# A minibinder for a Rhodococcus oxidoreductase

The target is a deazaflavin-dependent oxidoreductase of the nitroreductase family, from Rhodococcus. The site is mostly helical, with hydrophobic patches bordered by charged residues, strands and loops.

Target sequence: MPTAARPTRRAGPISPVSDEGGAATGRSVLRRLAERVYDDAVLVVDTAFTVVRVAVWRSRWKPALTAVRRYNKSVLNPVILKRRGATVTAVHHVGRRSGKPYVTPVWAERAGQSFFVHLPYGTDVDWCRNVLAGGGCTLEQAGVRYDVVAPVVVPAAEAEPHLTPASRRMHRLFGVRSYLRLDVAPEAKVD

Starting binder, with 63 residues and two helices: SEFKAVAYVISQYSAAAKLLARLMKELEETGDDNSEDFLSQLESLEEQLDEIRYFVYILLLNM

The predicted pose of the binder on its target:
């Protein structure tokens, strides 16, 4: 059962007690989307400014850039995880050397019994090394936890037919060359 | 590169803003907020806005 990573946010569990589901009119949806366009303008400007600032630091202040990256990962990733929508996936992994549990936000798309996880930094990052070494991990997507196994790095061409159009564009823009494929663990046998 | 991804995000934002403007004008002219075409274009606009946030988050994760 392939699932396109097209989020239908807000769909959370429906309360069977309430029956006040007001039908959204086209006008009300349009108004909400207009508010999103306004809010996203600020987001886009802030992002562009941030990219320029980091590019300046990267060219002149390499040690400071390393420190900024460590700060962003320790501070920004928890914030993203708290504010994530249905489309951001949490990788639950255990440090090979520390033994400590970690949670890392990633972009993953389900295709049948597999997940394809984007590798924008390649495989040389802690979470990916931990998952490969451990032979799997737990993925949490839209509140559902999946035990996944058999991690294998695959070329982007293998993943591409299973991706949404947005993910294909992302692949091209960031130069993502490979994906981490993980398979949902076989169901437990009855006793 | 990050600059190409930012240019893409800006371009997609501009397209979404133009689509919003067209939908607002169409609603003003027709008064019909329930046609299949109108509702389909609302879904397209929402998808474009979701994609913009997707790219923003991935840009931030790559830095």
């Amino acid at each position: 059962m392939p699932t396109a990573a097209r989020p239908t946010r807000r769909a959370g569990p429906i309360s069977p007690v309430s029956d006040e589901g007001g039908a959204a009119t086209g006008r009300s949806v349009l108004r909400r989307l207009a508010e999103r366009v306004y809010d996203d303008a600020v987001l886009v400007v802030d992002t562009a400014f941030t990219v320029v600032r980091v590019a300046v630091w990267r060219s002149r202040w390499k040690p400071a850039l390393t420190a900024v990256r460590r700060y962003n990962k320790s501070v920004l990733n928890p914030v993203i995880l708290k504010r994530r929508g249905a489309t951001v996936t949490a990788v639950h992994h255990v440090g090979r050397r520390s033994g400590k549990p970690y949670v890392t936000p990633v972009w993953a798309e389900r295709a049948g019994q597999s997940f394809f996880v984007h590798l924008p930094y390649g495989t040389d990052v802690d979470w990916c090394r931990n998952v490969l070494a451990g032979g799997g991990c737990t993925l949490e997507q839209a509140g559902v936890r999946y035990d996944v196994v058999a991690p294998v790095v695959v070329p982007a061409a293998e993943a591409e037919p299973h991706l949404t159009p947005a993910s294909r564009r992302m692949h091209r823009l960031f130069g993502v060359r490979s994906y981490l494929r993980l398979d949902v663990a076989p169901e437990a046998k009855v006793d | 590169s990050e600059f190409k991804a930012v240019a893409y995000v800006i371009s997609q934002y501009s397209a979404a803003a133009k689509l919003l403007a067209r939908l607002m004008k169409e609603l003003e002219e027709t008064g019909d907020d329930n046609s299949e075409d109108f509702l389909s274009q609302l879904e397209s606009l929402e998808e474009q806005l979701d994609e913009i946030r997707y790219f923003v988050y991935i840009l931030l994760l790559n830095m």

All structures and binding changes here come from computation, not laboratory measurement. Each variant modifies the running best. Substituted residues belong to the binder, and their contact partners to the target.

## 1. Tyr8Glu + Val9Trp + Leu39Tyr

What comes of replacing Tyr8, which hydrogen-bonds to target Arg169, while enlarging Val9 against Val44 and Leu39 near Gly26?

Prediction: The variant underperforms the start in silico. Glu8 forms a salt bridge and both new aromatics add contacts, but the binder shifts and its Ile58 leaves target Met170, possibly offsetting those gains.

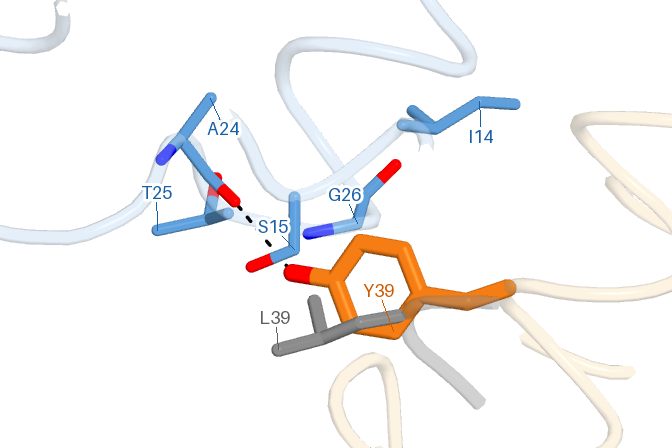
Leu39Tyr near target Ala24 and Gly26, with the old side chain gray, the new one orange and target residues blue. Only one of the repeated predictions is pictured each time, with dashes for its possible hydrogen bonds; some don't hold up in repeat predictions, and the text doesn't count them.

## 2. Tyr13Ile + Phe55Asn + Val56Ser

Tyr13 hydrogen-bonds to target Val37, Phe55 touches Arg169, Met170 and Leu173, and Val56 meets Leu43 and Thr47. How do smaller residues fare?

Prediction: This set outperforms the start in silico and becomes the running best. Ile13 loses the hydrogen bond, Asn55 keeps Met170 and Ser56 keeps Leu43. The thinner contacts do not explain the gain.

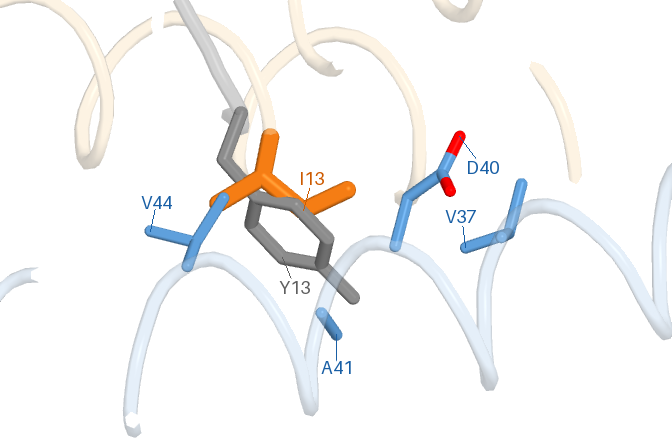
Tyr13Ile beside target Val37, Asp40, Ala41 and Val44.

## 3. Ile52Val + Tyr54Gln + Met63Ile

What follows from changing Ile52, which grazes target Val44, Tyr54 on Trp107 and Ser167, and Met63 on Val51 and Val54?

Prediction: The variant outperforms in silico, and all three substitutions carry forward. Gln54 retains Trp107, Ile63 rests against Val54 and Tyr121, and binder Asn62 bonds to the His118 backbone. The binder's tail may be better seated.

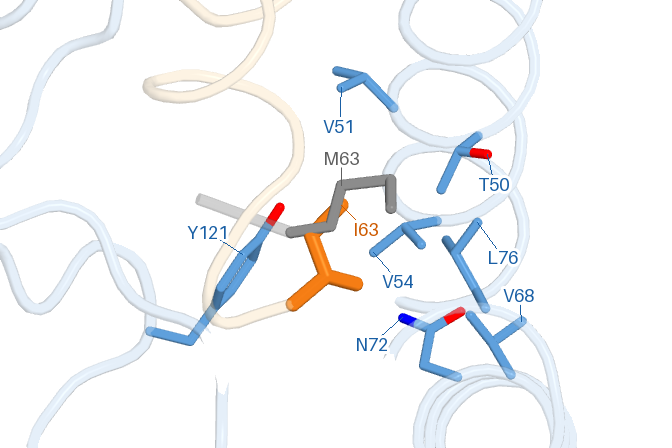
Met63Ile among target Val51, Val54 and Tyr121.

## 4. Leu20Val + Phe38Leu + Ser56Ile

Leu20 spans target Leu30, Ala34 and Val37, Phe38 covers Gly26, and Ser56 touches Leu43. What if the first two shrink and the third grows?

Prediction: In silico, the combination underperforms. Ile56 adds contacts, but Val20 reaches only Ala34 and Leu38 hardly meets Gly26, suggesting a cost from looser packing.

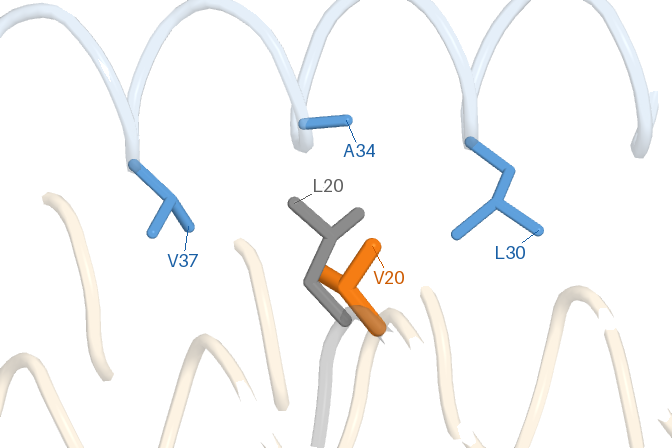
Leu20Val facing target Leu30, Ala34 and Val37.

## 5. Ala5Met + Glu51Asn + Asn55His

How does the binder respond to changes at Ala5, against target Leu173 and Phe174, Glu51, paired with Arg169, and Asn55, on Met170?

Prediction: It underperforms in silico. His55 keeps Met170, but the salt bridge disappears, as does the backbone hydrogen bond from binder Ser1 to Leu173. Either loss could matter.

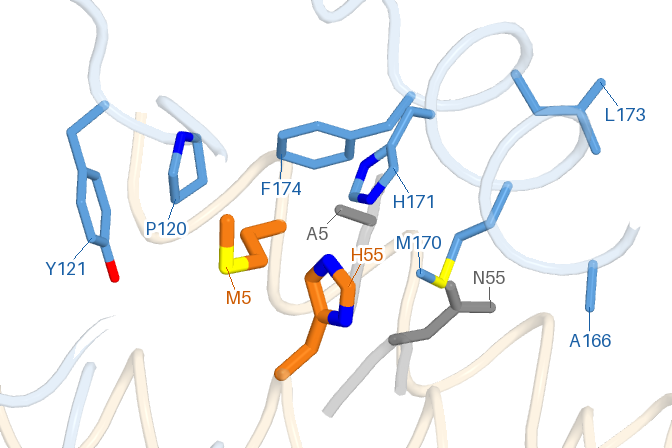
Ala5Met + Asn55His near target Met170, Leu173 and Phe174.

## 6. Ala5His

What happens when only Ala5, tucked against target Leu173 and Phe174, is enlarged?

Prediction: Histidine underperforms alanine in silico. It touches both partners, yet binder Ser1, Glu2 and Val9 lose the same contacts as in the Met5 variant. Bulk here probably pushes the start of the helix away.

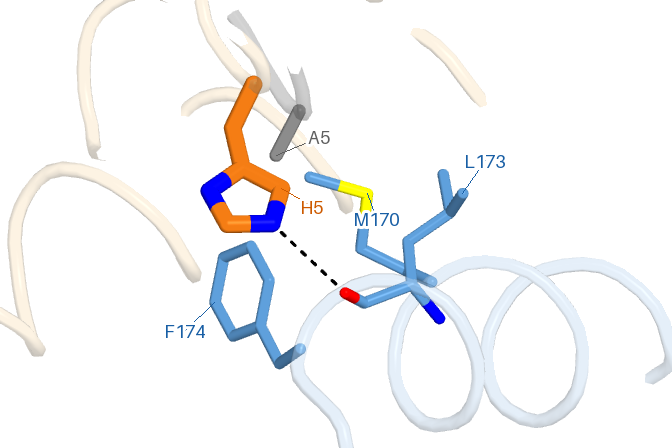
Ala5His beside target Met170, Leu173 and Phe174.

## 7. Ile58Leu + Leu61Trp + Asn62Tyr

Ile58 touches target Trp107, Met170 and His171, Leu61 lies along Pro105 to Trp107, and Asn62 bonds to His118 and Trp127. How does this more aromatic tail do?

Prediction: The variant underperforms in silico. Both rings make many contacts, but Leu58 loses His171, and binder Asp33 and Glu51 lose salt bridges. Accommodating the rings may disturb the wider fit.

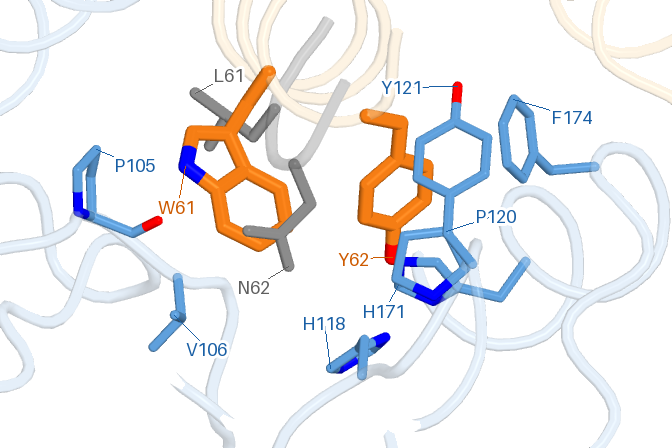
Leu61Trp + Asn62Tyr near target Pro105, His118 and Pro120.

## 8. Ile13Tyr

Ile13 contacts target Asp40, Ala41 and Val44. What does returning to the starting tyrosine do?

Prediction: Tyrosine outperforms in silico and joins the running best. It keeps those partners, leans on Val37 and hydrogen-bonds to its backbone, which likely explains the advantage. Variant 2 therefore probably gained through position 55, 56 or both.

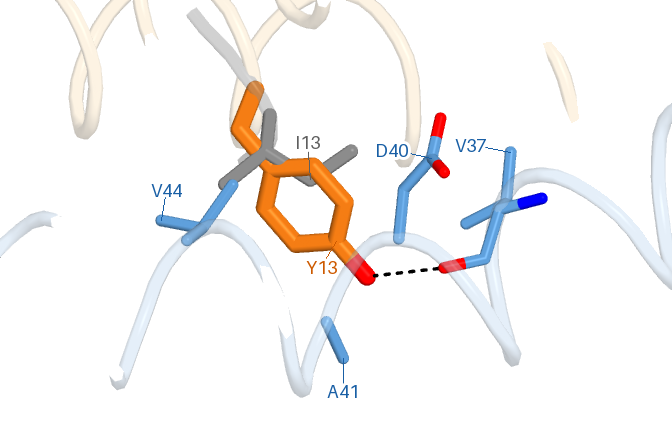
Ile13Tyr beside target Val37, Asp40, Ala41 and Val44.

## 9. Ala5Phe + Ile10Tyr + Ile63Leu

What results from replacing Ala5 on target Leu173 and Phe174, Ile10 near Val44, and Ile63 among Trp57, Val68 and Tyr121?

Prediction: This set underperforms by a wide margin in silico. Tyr10 and Leu63 find no new partners, while Phe5 reaches Met170 and binder Val9 loses it. Crowding at position 5 is plausible, though not isolated here.

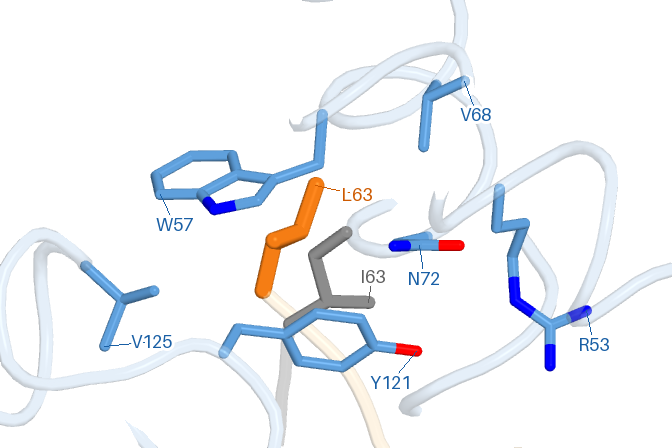
Ile63Leu among target Trp57, Val68 and Tyr121.

## 10. Leu59His

Leu59 sits between target Thr47, Thr50, Met170 and Phe174. How does a polar ring compare?

Prediction: It underperforms in silico. His59 hydrogen-bonds to target Asp46 and Arg53 but leaves Met170 and Phe174. Polar bonds apparently cannot replace a hydrophobic bridge between two target helices.

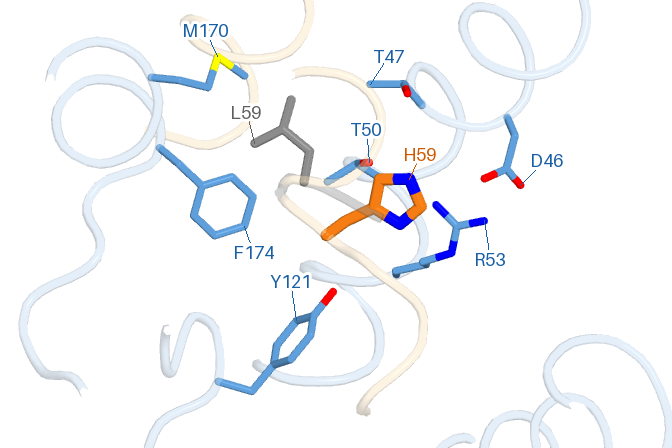
Leu59His among target Asp46, Arg53, Met170 and Phe174.

## 11. Asp33Gln + Glu46Leu + Ser56Asn

What is the effect of changing Asp33 on target Gly26 and Arg27, Glu46 paired with Arg32, and Ser56 on Leu43 and Thr47?

Prediction: The trio underperforms in silico. Gln33 and Asn56 add hydrogen bonds to Thr25 and Thr47, but Leu46 cannot form a salt bridge. That loss, or bulk at 56, may be responsible.

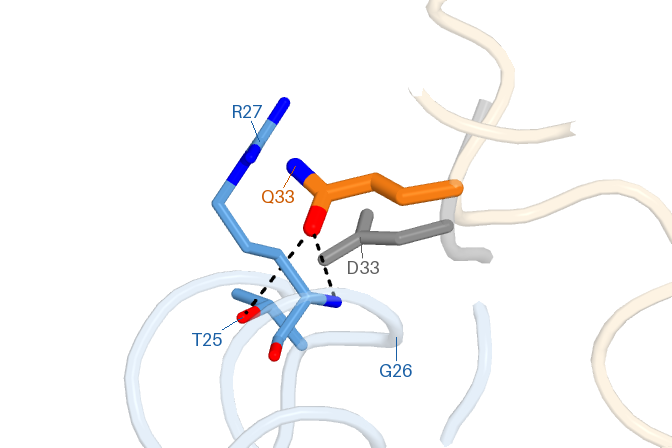
Asp33Gln beside target Thr25, Gly26 and Arg27.

## 12. Leu20Val + Asp33Glu + Gln54Pro

Leu20 covers target Leu30, Ala34 and Val37, Asp33 meets Gly26 and Arg27, and Gln54 touches Thr87 and Trp107. How do their replacements fare?

Prediction: Together they underperform in silico. Glu33 gains a salt bridge to Arg27, but Val20 again keeps only Ala34, and proline may strain the binder's second helix.

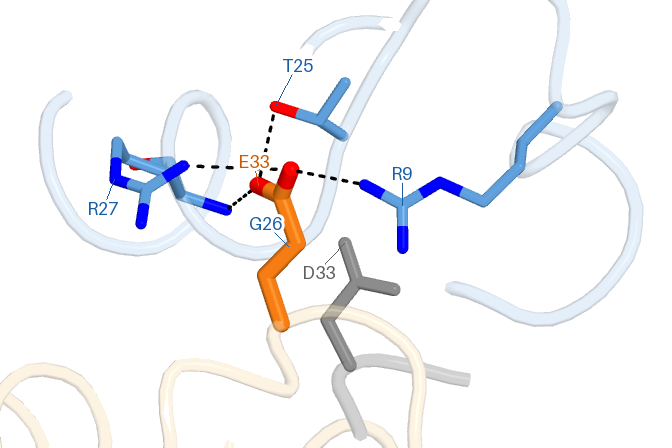
Asp33Glu near target Thr25, Gly26 and Arg27.

## 13. Leu60Gln

Leu60 nestles against target Leu43, Asp46 and Leu76. What does an amide do here?

Prediction: Glutamine underperforms in silico. It hydrogen-bonds to Asp46, Thr47 and the Leu43 backbone, which probably fails to repay the lost hydrophobic packing and the cost of shedding water.

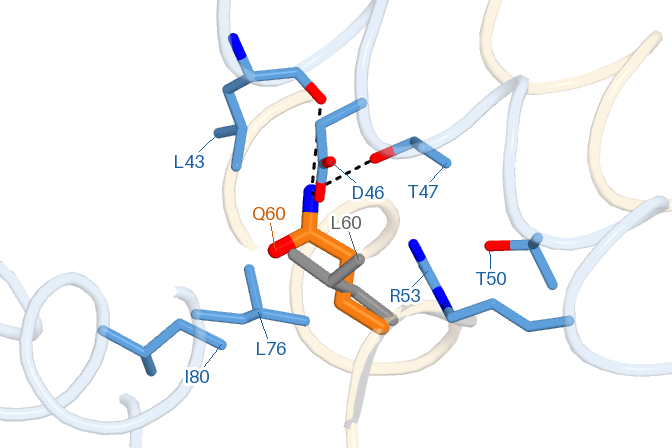
Leu60Gln among target Leu43, Asp46, Thr47 and Leu76.

## 14. Ala5Lys + Asp33Ser + Leu42Tyr

What if Ala5 on target Leu173 and Phe174, Asp33 on Arg27, and Leu42 against Val29, Leu30 and Leu33 all change?

Prediction: In silico, the variant underperforms. Lys5 approaches target Arg58, where like charges may repel. Ser33 also leaves Arg27 and Tyr42 loses Leu33, so several causes are possible.

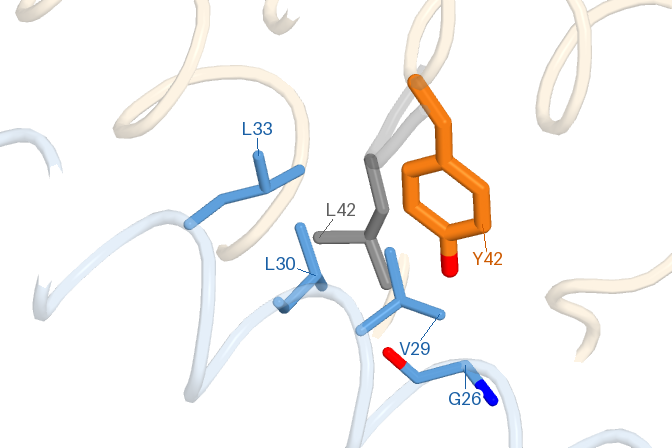
Leu42Tyr facing target Gly26, Val29, Leu30 and Leu33.

## 15. Phe3Tyr + Asp33Gly + Glu51Asp

Phe3 touches target Val51, Asp33 bonds to the Arg27 backbone, and Glu51 pairs with Arg169. What does substituting them do?

Prediction: The variant roughly ties in silico and is not carried forward. Tyr3 keeps Val51, Gly33 bonds backbone to backbone with Gly26, and Asp51 has no stable partner. The Arg169 salt bridge may be dispensable, or its loss compensated.

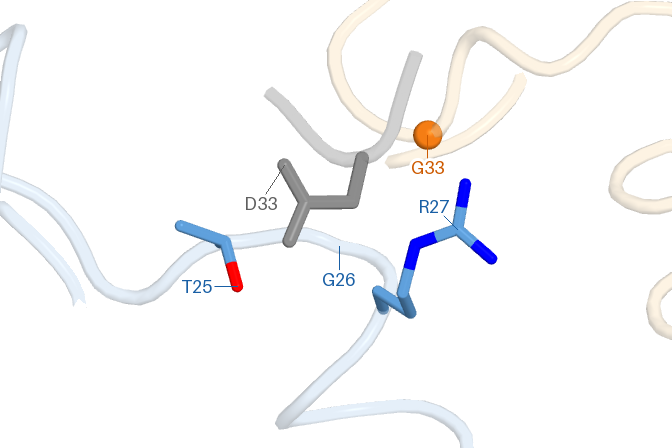
Asp33Gly beside target Thr25, Gly26 and Arg27.

## 16. Glu2Lys + Leu45Met + Asn62Tyr

What follows from replacing Glu2, paired with target Arg58, Leu45, on Leu33, and Asn62, bonded to the side chain and backbone of His118?

Prediction: The combination underperforms heavily in silico. Met45 keeps Leu33, but Lys2 puts a positive charge beside Arg58, and Tyr62 loses the bond to the His118 backbone. Both changes could contribute.

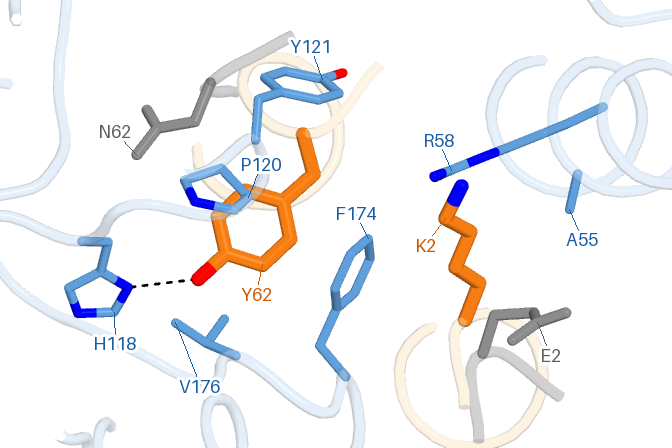
Glu2Lys + Asn62Tyr with target Arg58, His118 and Phe174.

## 17. Ser1Trp + Val52Asn + Ile58Met

Ser1 shares a backbone hydrogen bond with target Leu173, Val52 skims Val44, and Ile58 meets Trp107, Ser167, Met170 and His171. How does this set compare?

Prediction: It greatly underperforms in silico. Trp1 loses the backbone bond, and Met58 leaves Ser167 and His171. Both now touch Phe174, possibly displacing binder Ala5, which loses its two partners.

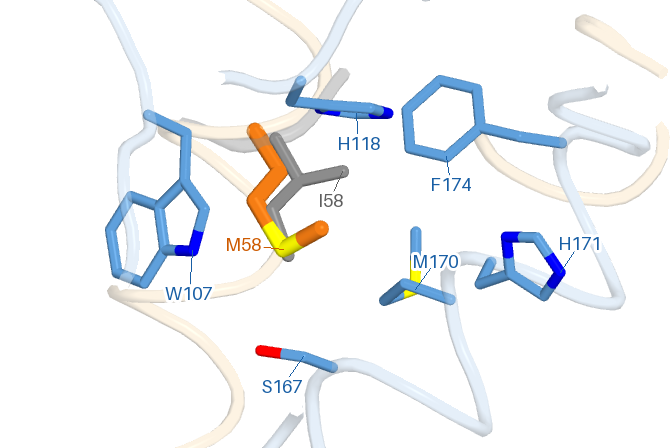
Ile58Met among target Trp107, Met170, His171 and Phe174.

## Which design ranks highest?

Variant 8 does, far outperforming the start in silico. It differs from the start by Ile52Val + Tyr54Gln + Phe55Asn + Val56Ser + Met63Ile, and its interface is predicted with confidence.

Final sequence: SEFKAVAYVISQYSAAAKLLARLMKELEETGDDNSEDFLSQLESLEEQLDEVRQNSYILLLNI

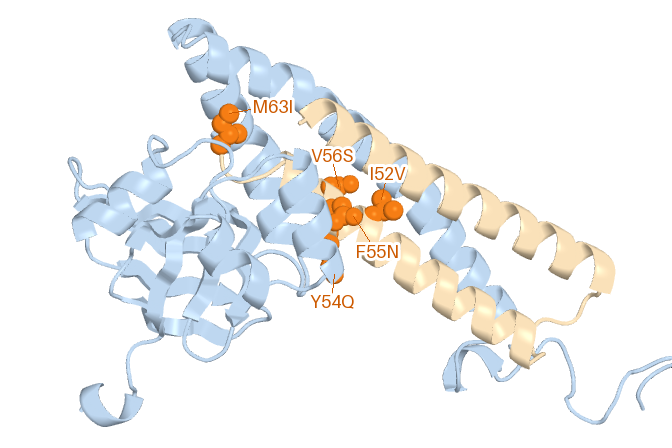
The final complex, with the target pale blue, the binder pale orange and side chains that differ from the start as orange spheres.

## What does this target want from a binder?

Single substitutions give the clearest evidence. The predictions favor a small alanine at binder position 5, against target Leu173 and Phe174, and a tyrosine at 13 that reaches the Val37 backbone. At 59 and 60 they favor leucines over the polar residues tried, despite the hydrogen bonds those offer.

Grouped substitutions support, less firmly, binder Leu20, Leu42 and Ile58 for hydrophobic packing, an acid at 2 facing target Arg58, and Asn62 beside target His118. The binder's compact, polar Asn55 and Ser56 are favored as a pair, and Val52, Gln54 and Ile63 as a set.

The predictions argue against bulk at position 5 and, more tentatively, against lysine near target Arg58, a shorter side chain at 20, and large aromatics at 1, 61 or 62.